# A minibinder for a cytidyltransferase-like protein

The target is a cytidyltransferase-like domain-containing protein from the Microgenomates group.

Target sequence: MKQYQEVLFIGRFQPLHLGHLDCMEHALSTSERVTVVIGSINLVDELANPWTYAQRRQMWERVIVERGWGERVRIVGVNDYMDDDEKWAKEILVQAPEAEAVYGHNQWTNDTLAKYGGLVVEEPGLLRREELEGTLIRAIMREGKDGWEERVPTELHELLRGWSLNQA

Starting binder: MSYEELRKVFVELHLEYLEEKKERKAKEGLTSEEILQEFLDEKVPKVVDDEKQKKYIRRYMHEVQR

Predicted complex (target, then binder):
């Protein structure tokens, strides 16, 4: 029997990387179902938010198929709001009203869902923290350098090459 | 200020932070977290007056690192 029936895994996934997958595997080990919540779906900018919600859904869909998670995982989105924590939390909770816990590494996210949803906060350790960061991966890609491929799931390489951030 | 204006301020601060991190990490032996904290403490009060909007900038700067 799993500890939870449904948990949330929240992130921006800009892009989805191996650190995210490590956390997802922890979530799947304790929970029958995981709802992936993709944040900031209303934002696109070159530096922090270069991939659209649709592109980030495609990243997750590819991983879900490749890893065989299909019936256990669903994907939803949430908008970013200027300092309206309750609105943000309620937008998530209405889409997953039975979620029991939240997996994440962002203190604001975890505190907010604990406060407004009563969710248990699960914070597994961060795999290769200094190497598996969205900011670093995006910088490597923008500069056209080697090294980003080893930081993301292999099944995403074709998608990410097609959505290149290189500005040369 | 409006959400749109605050997002523009965020983007400018984010770019500035990345340049400062590159220089300071090469020269000072500080962690990325230490540099970010010092940067936010110095810069955010200079460009944002509203306390809730300051909190937004700080949390989002941490969020984009992951």
């Amino acid at each position: 029997m799993k500890q939870y029936q449904e948990v949330l895994f929240i992130g921006r996934f800009q892009p989805l990387h191996l650190g995210h997958l490590d956390c997802m595997e922890h979530a799947l080990s304790t929970s029958e179902r995981v709802t992936v919540v993709i944040g900031s779906i209303n934002l696109v900018d070159e530096l922090a938010n270069p991939w659209t919600y649709a592109q980030r859904r495609q990243m997750w869909e590819r991983v879900i198929v490749e890893r065989g998670w299909g019936e256990r995982v669903r994907i939803v989105g949430v908008n970013d709001y200027m300092d309206d924590d309750e609105k943000w939390a309620k937008e998530i909770l209405v889409q997953a009203p039975e979620a029991e816990a939240v997996y994440g590494h962002n203190q604001w996210t975890n505190d907010t869902l604990a406060k407004y949803g009563g969710l248990v906060v699960e914070e597994p350790g961060l795999l290769r923290r200094e190497e598996l960061e969205g900011t670093l991966i995006r910088a490597i890609m923008r500069e056209g350098k080697d090294g980003w491929e080893e930081r993301v799931p292999t099944e995403l390489h074709e998608l990410l090459r097609g959505w290149s951030l290189n500005q040369a | 200020m409006s959400y749109e204006e605050l997002r523009k301020v965020f983007v400018e601060l984010h770019l500035e932070y990345l340049e400062e991190k590159k220089e300071r990490k090469a020269k000072e032996g500080l962690t990325s977290e230490e540099i970010l904290q010092e940067f936010l403490d110095e810069k955010v009060p200079k460009v944002v007056d509203d306390e809730k909007q300051k909190k937004y900038i700080r949390r989002y700067m941490h969020e984009v690192q992951r």

All structures and outcomes here are computed predictions, and none is an experimental measurement.

## Valine 47 to leucine

Changing binder valine 47 to leucine gives a mutant that ranks lower than the starting design. Neither side chain, in the second helix, makes lasting contact with the target. Binder Tyr3 loses its hold on target Asn42, Leu43 and Asp80 while polar contacts form elsewhere, so any effect is probably indirect.

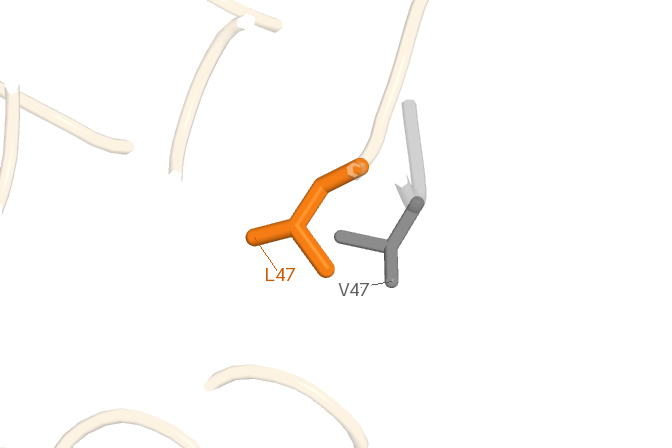
Binder valine 47 to leucine, with the old side chain gray and the new one orange; target residues, blue in these close-ups, are too distant to appear. These views use one predicted model apiece and draw its polar contacts as dashes; a bond that most other predictions lack is treated as absent in the text.

## Leucine 15 to isoleucine

Leucine 15 to isoleucine, in the binder's first helix, leaves the ranking about level. Leucine rests against target Leu47, whereas isoleucine, which branches nearer the backbone, only grazes it. Close packing here seems dispensable.

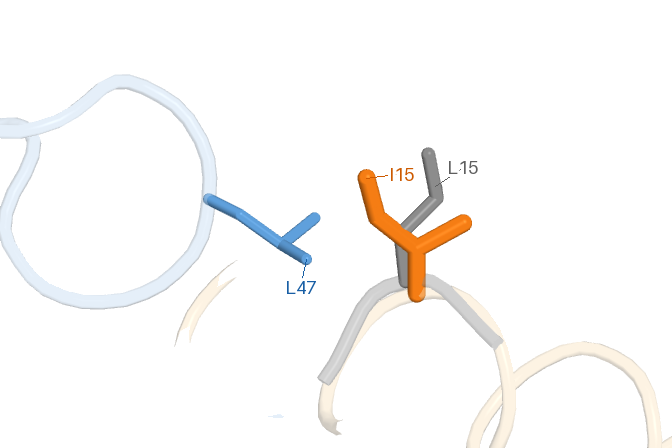
Leucine 15 to isoleucine, with target Leu47.

## Valine 11 to isoleucine

With valine 11 to isoleucine, also in the first helix, the mutant ranks higher and becomes the running best. Both side chains lie against target Asp45. Elsewhere, binder Phe10 now meets target Ala48, binder Tyr60 meets target Arg12, and binder Gln65 hydrogen-bonds to target Thr135. The extra carbon may help the helix sit more snugly on this loop.

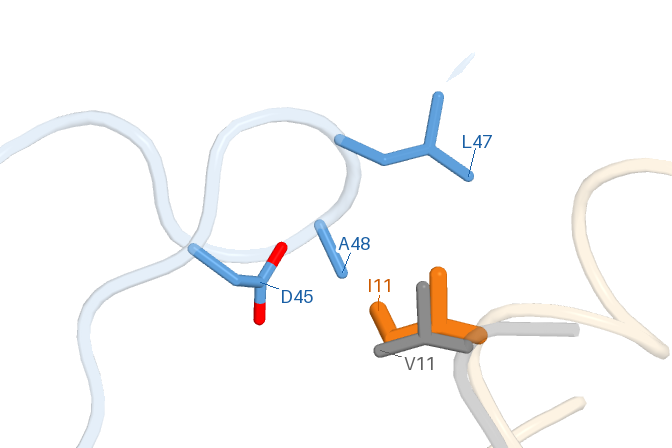
Valine 11 to isoleucine, with target Asp45, Leu47 and Ala48.

## Glutamate 42 to alanine

Glutamate 42 to alanine ranks alongside the running best. This position in the binder's second helix has no persistent partner on the target with either residue, so removing its charge costs the interface little.

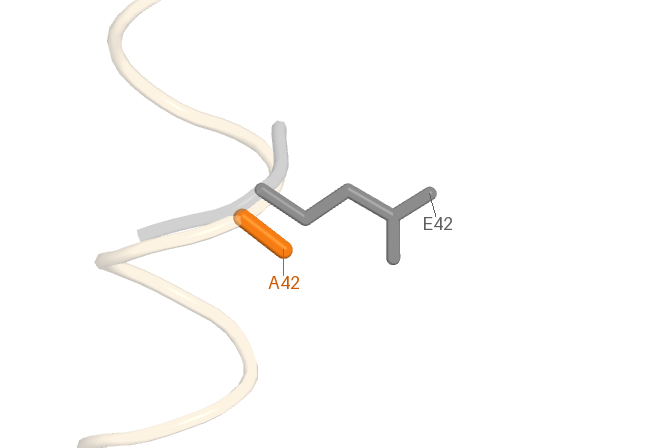
Glutamate 42 to alanine, with no target residue near enough to draw.

## Valine 64 to alanine

Trimming valine 64 to alanine, late in the binder's third helix, lowers the ranking. The backbone keeps its hydrogen bonds to target Arg12, Thr135 and Arg138, but alanine no longer reaches across to pack against target Arg12 and Ala48. Valine's two methyl groups probably supply a nonpolar fit that complements those bonds.

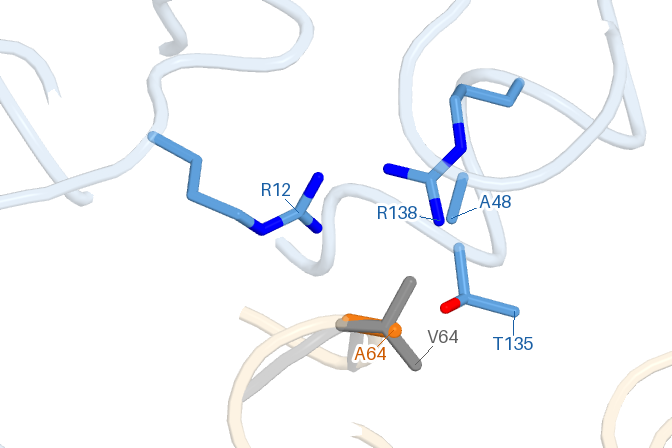
Valine 64 to alanine, with target Arg12, Ala48, Thr135 and Arg138.

## Glutamine 65 to serine

The mutant carrying glutamine 65 to serine ranks lower. Binder Gln65, at the end of the third helix, forms backbone hydrogen bonds with target Gly134 and Thr135, and its side chain also bonds to Thr135. Serine retains only the link to Gly134, suggesting that the short residue seats this end of the binder less securely.

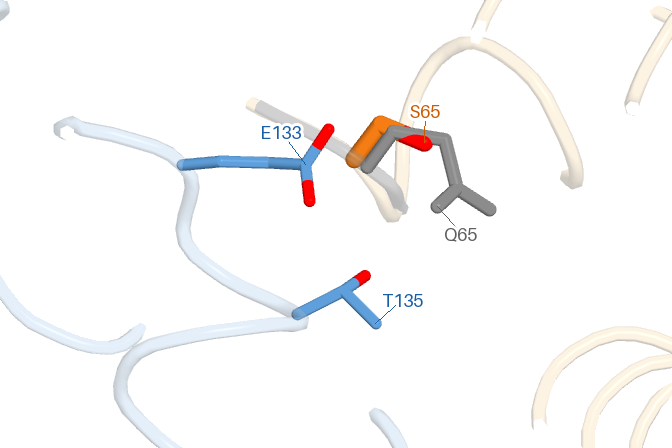
Glutamine 65 to serine, with target Glu133 and Thr135.

## Glutamate 63 to aspartate

Shortening glutamate 63 to aspartate makes no appreciable difference to the ranking. Both third-helix residues lie against target Arg12, and aspartate adds a salt bridge to it and a hydrogen bond to target Asn106. Such polar pairs may only repay the cost of shedding water.

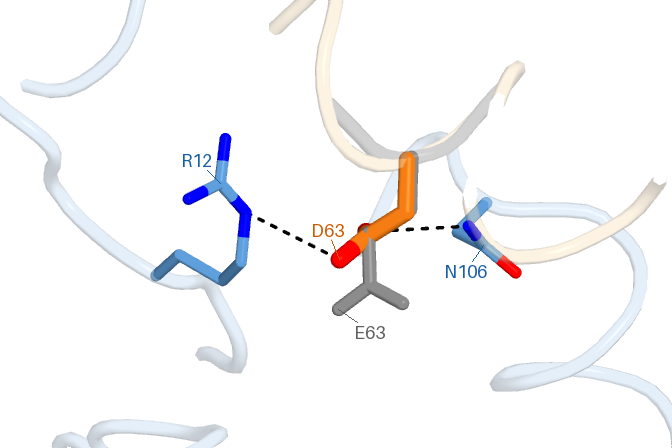
Glutamate 63 to aspartate, with target Arg12 and Asn106.

## Arginine 66 to tyrosine

Arginine 66 to tyrosine, at the binder's C-terminus, ranks about the same as the running best. Tyrosine gives up arginine's hydrogen bond to target His105 and lays its ring among target His17, Gly19, His20, His105, Leu126 and Arg129. Bonds to target His17, Gly19 and Gly134 persist, and the added packing brings no net gain.

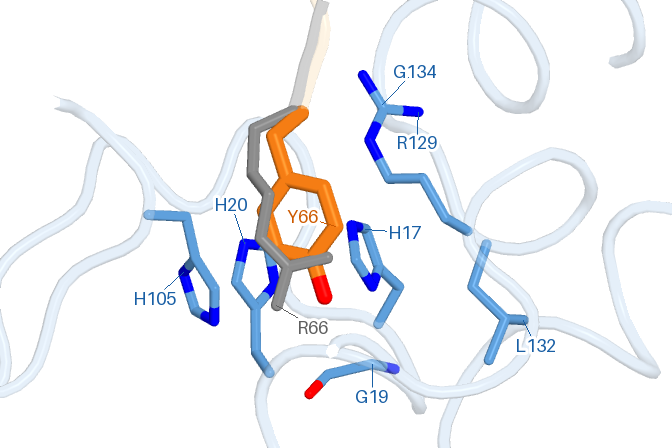
Arginine 66 to tyrosine, with surrounding target residues including His17, His20, His105 and Arg129.

## Leucine 15 to phenylalanine

The ranking holds steady for leucine 15 to phenylalanine. The ring covers target Leu47, as leucine does. Together with the isoleucine mutant, this suggests that the position accepts nonpolar side chains of varied shape.

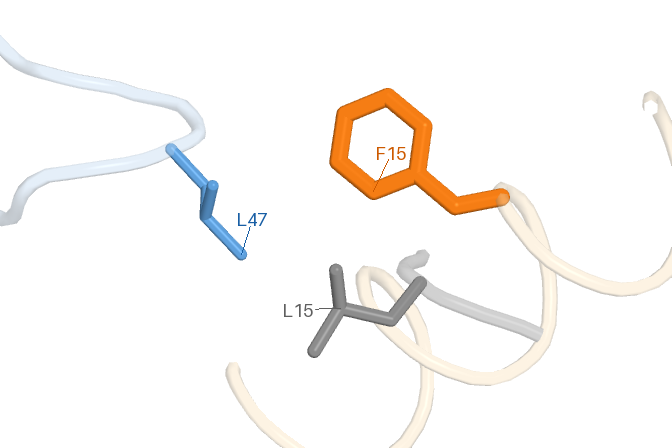
Leucine 15 to phenylalanine, with target Leu47.

## Tyrosine 56 to phenylalanine

Tyrosine 56 to phenylalanine ranks far lower. In the binder's third helix, tyrosine hydrogen-bonds to target Asp80 and packs against both Asp80 and Met82; phenylalanine keeps only Met82. The residues differ by a single hydroxyl, which probably satisfies the carboxylate and holds the ring in place.

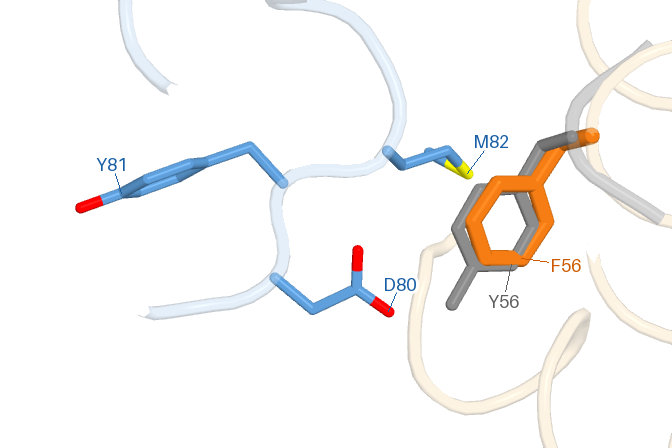
Tyrosine 56 to phenylalanine, with target Asp80, Tyr81 and Met82.

## Arginine 59 to tryptophan

Arginine 59 to tryptophan, a turn further along that helix, sends the ranking sharply lower. Arginine forms a salt bridge with target Asp80, bonds to the backbone of target Tyr81 and leans on target Trp108. Tryptophan keeps the Trp108 contact but exchanges the others for hydrogen bonds to target Asn106 and Thr109. Its broad, rigid ring may be hard to accommodate.

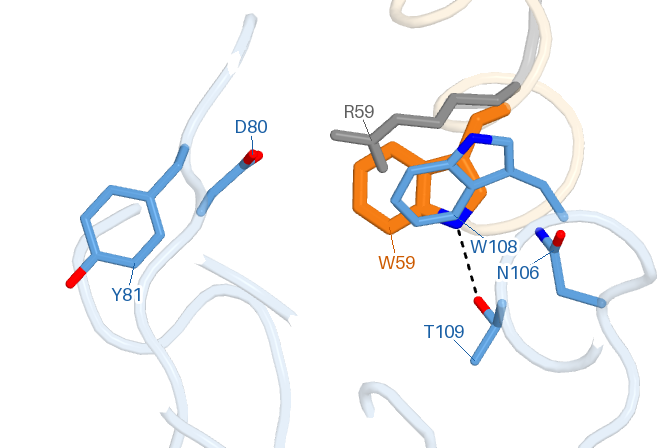
Arginine 59 to tryptophan, with target Asp80, Tyr81, Asn106, Trp108 and Thr109.

## Arginine 66 to glutamine

With arginine 66 to glutamine, the ranking is essentially unchanged. The bonds to target Gly19 and His105 disappear, while the binder's backbone stays linked to target His17 and Gly134. Arginine, tyrosine and glutamine all share those backbone links, which appear to matter more than the side chain.

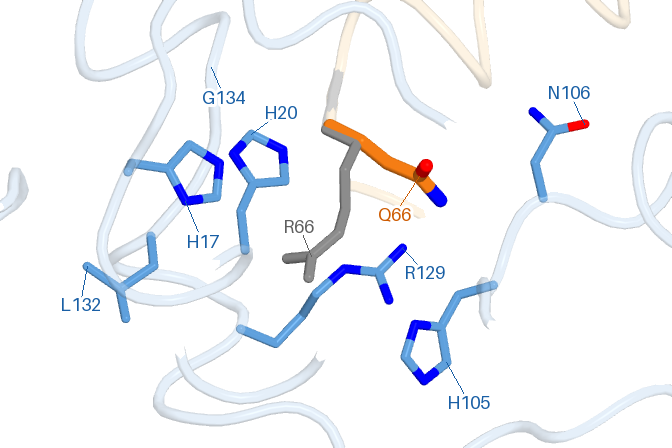
Arginine 66 to glutamine, with nearby target residues including His17, His105 and Gly134.

## Arginine 59 to glutamate

Reversing the charge, arginine 59 to glutamate, yields a mutant that ranks level with the running best. The links to target Asp80 and Tyr81 go, the binder shifts on the target, and glutamate both packs against and hydrogen-bonds to target Trp108. Loss of the salt bridge alone is therefore unlikely to explain the tryptophan result; a slender, flexible side chain may be what counts.

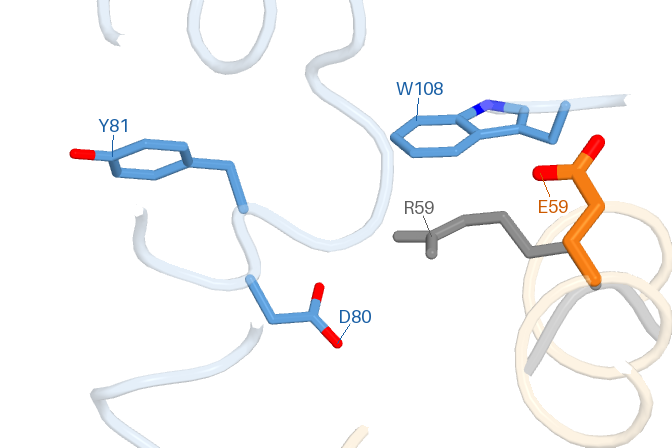
Arginine 59 to glutamate, with target Asp80, Tyr81 and Trp108.

## Lysine 21 to asparagine

Lysine 21 to asparagine, in the binder's first helix, ranks higher and joins Ile11 in the new running best. Lysine only brushes target Glu133 and Thr135, and asparagine has no regular target contact. Binder Tyr3 moves from target Asn42, Leu43 and Asp80 to Asp83, and binder Ile11 gains target Ala48. The same changes occur in mutants that rank level, so the contacts leave this gain unexplained.

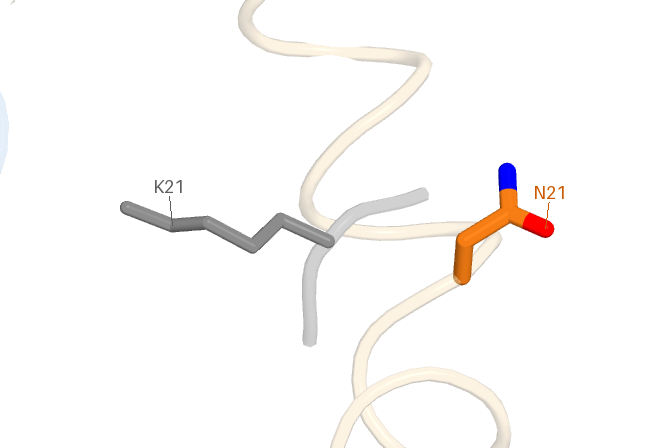
Lysine 21 to asparagine, with the old binder overlaid on the new pose and no target residue within drawing range.

## Tyrosine 56 to leucine

Tyrosine 56 to leucine ranks lower than the new running best. Leucine abandons target Asp80 and Met82 and settles against Asp83. Salt bridges appear elsewhere, including one from binder Arg7 to target Asp80, without making up the difference. Like phenylalanine, leucine has no hydroxyl to offer Asp80, the likely shared shortcoming.

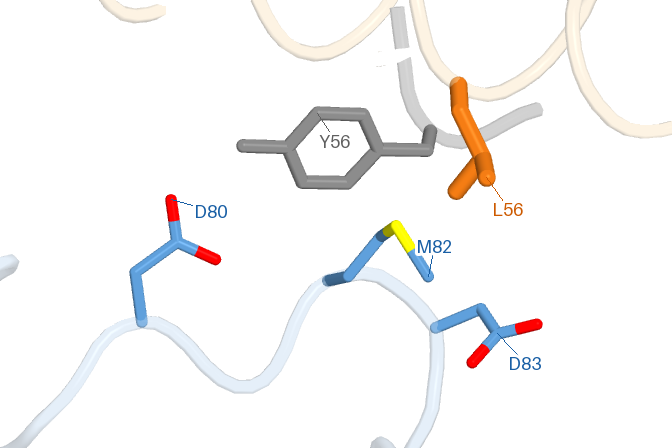
Tyrosine 56 to leucine, with target Asp80, Met82 and Asp83.

## Glutamine 65 to leucine

Glutamine 65 to leucine neither raises nor lowers the ranking noticeably. Like glutamine in the running best, leucine packs against target Glu133 and keeps backbone hydrogen bonds to target Gly134 and Thr135. Set beside the serine mutant, this suggests that side-chain size and the backbone link to Thr135 matter more than polarity.

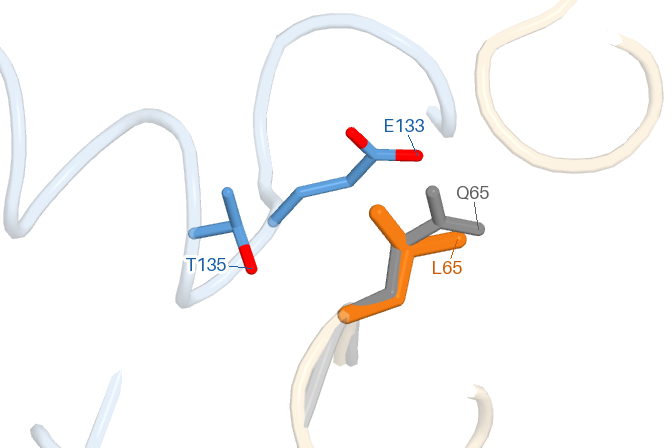
Glutamine 65 to leucine, with target Glu133 and Thr135.

## The resulting design

The best design overall carries valine 11 to isoleucine and lysine 21 to asparagine. It ranks far higher than the starting binder, and its interface is predicted with confidence.

Final binder: MSYEELRKVFIELHLEYLEENKERKAKEGLTSEEILQEFLDEKVPKVVDDEKQKKYIRRYMHEVQR

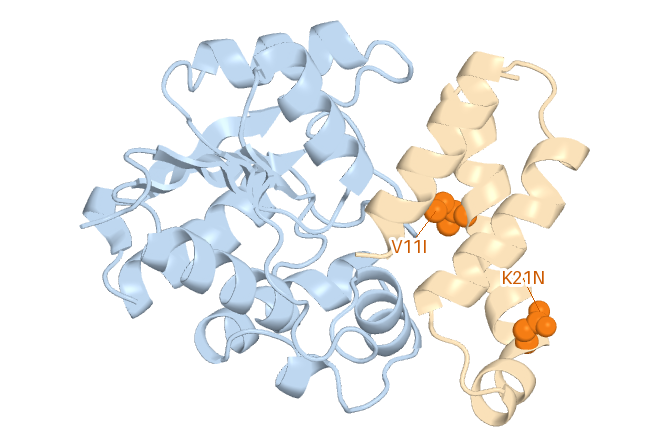
The final complex, with the target pale blue, the binder pale orange and the side chains that differ from the start as orange spheres.

## What the target wants from a binder

The predictions favor an interface carried chiefly by the binder's third helix and C-terminus. Position 56 calls for tyrosine, with its hydroxyl on target Asp80 and its ring on Met82. Beside target Trp108, position 59 accepts flexible arginine or glutamate. Valine at 64 supplies packing against target Arg12 and Ala48, and position 65 suits glutamine or leucine. The backbone of residues 64 to 66 bonds to target Arg12, His17, Gly134, Thr135 and Arg138, while the side chains at 63 and 66 allow some variation.

In the first helix, the predictions favor isoleucine at 11, which finishes against target Leu47 and Ala48, and accept several nonpolar residues at 15. They also prefer asparagine to lysine at 21, for no evident reason at the interface. They argue against removing the hydroxyl at 56, placing tryptophan at 59, shrinking 64 or 65, and substituting leucine at binder position 47, even though it lies away from the target.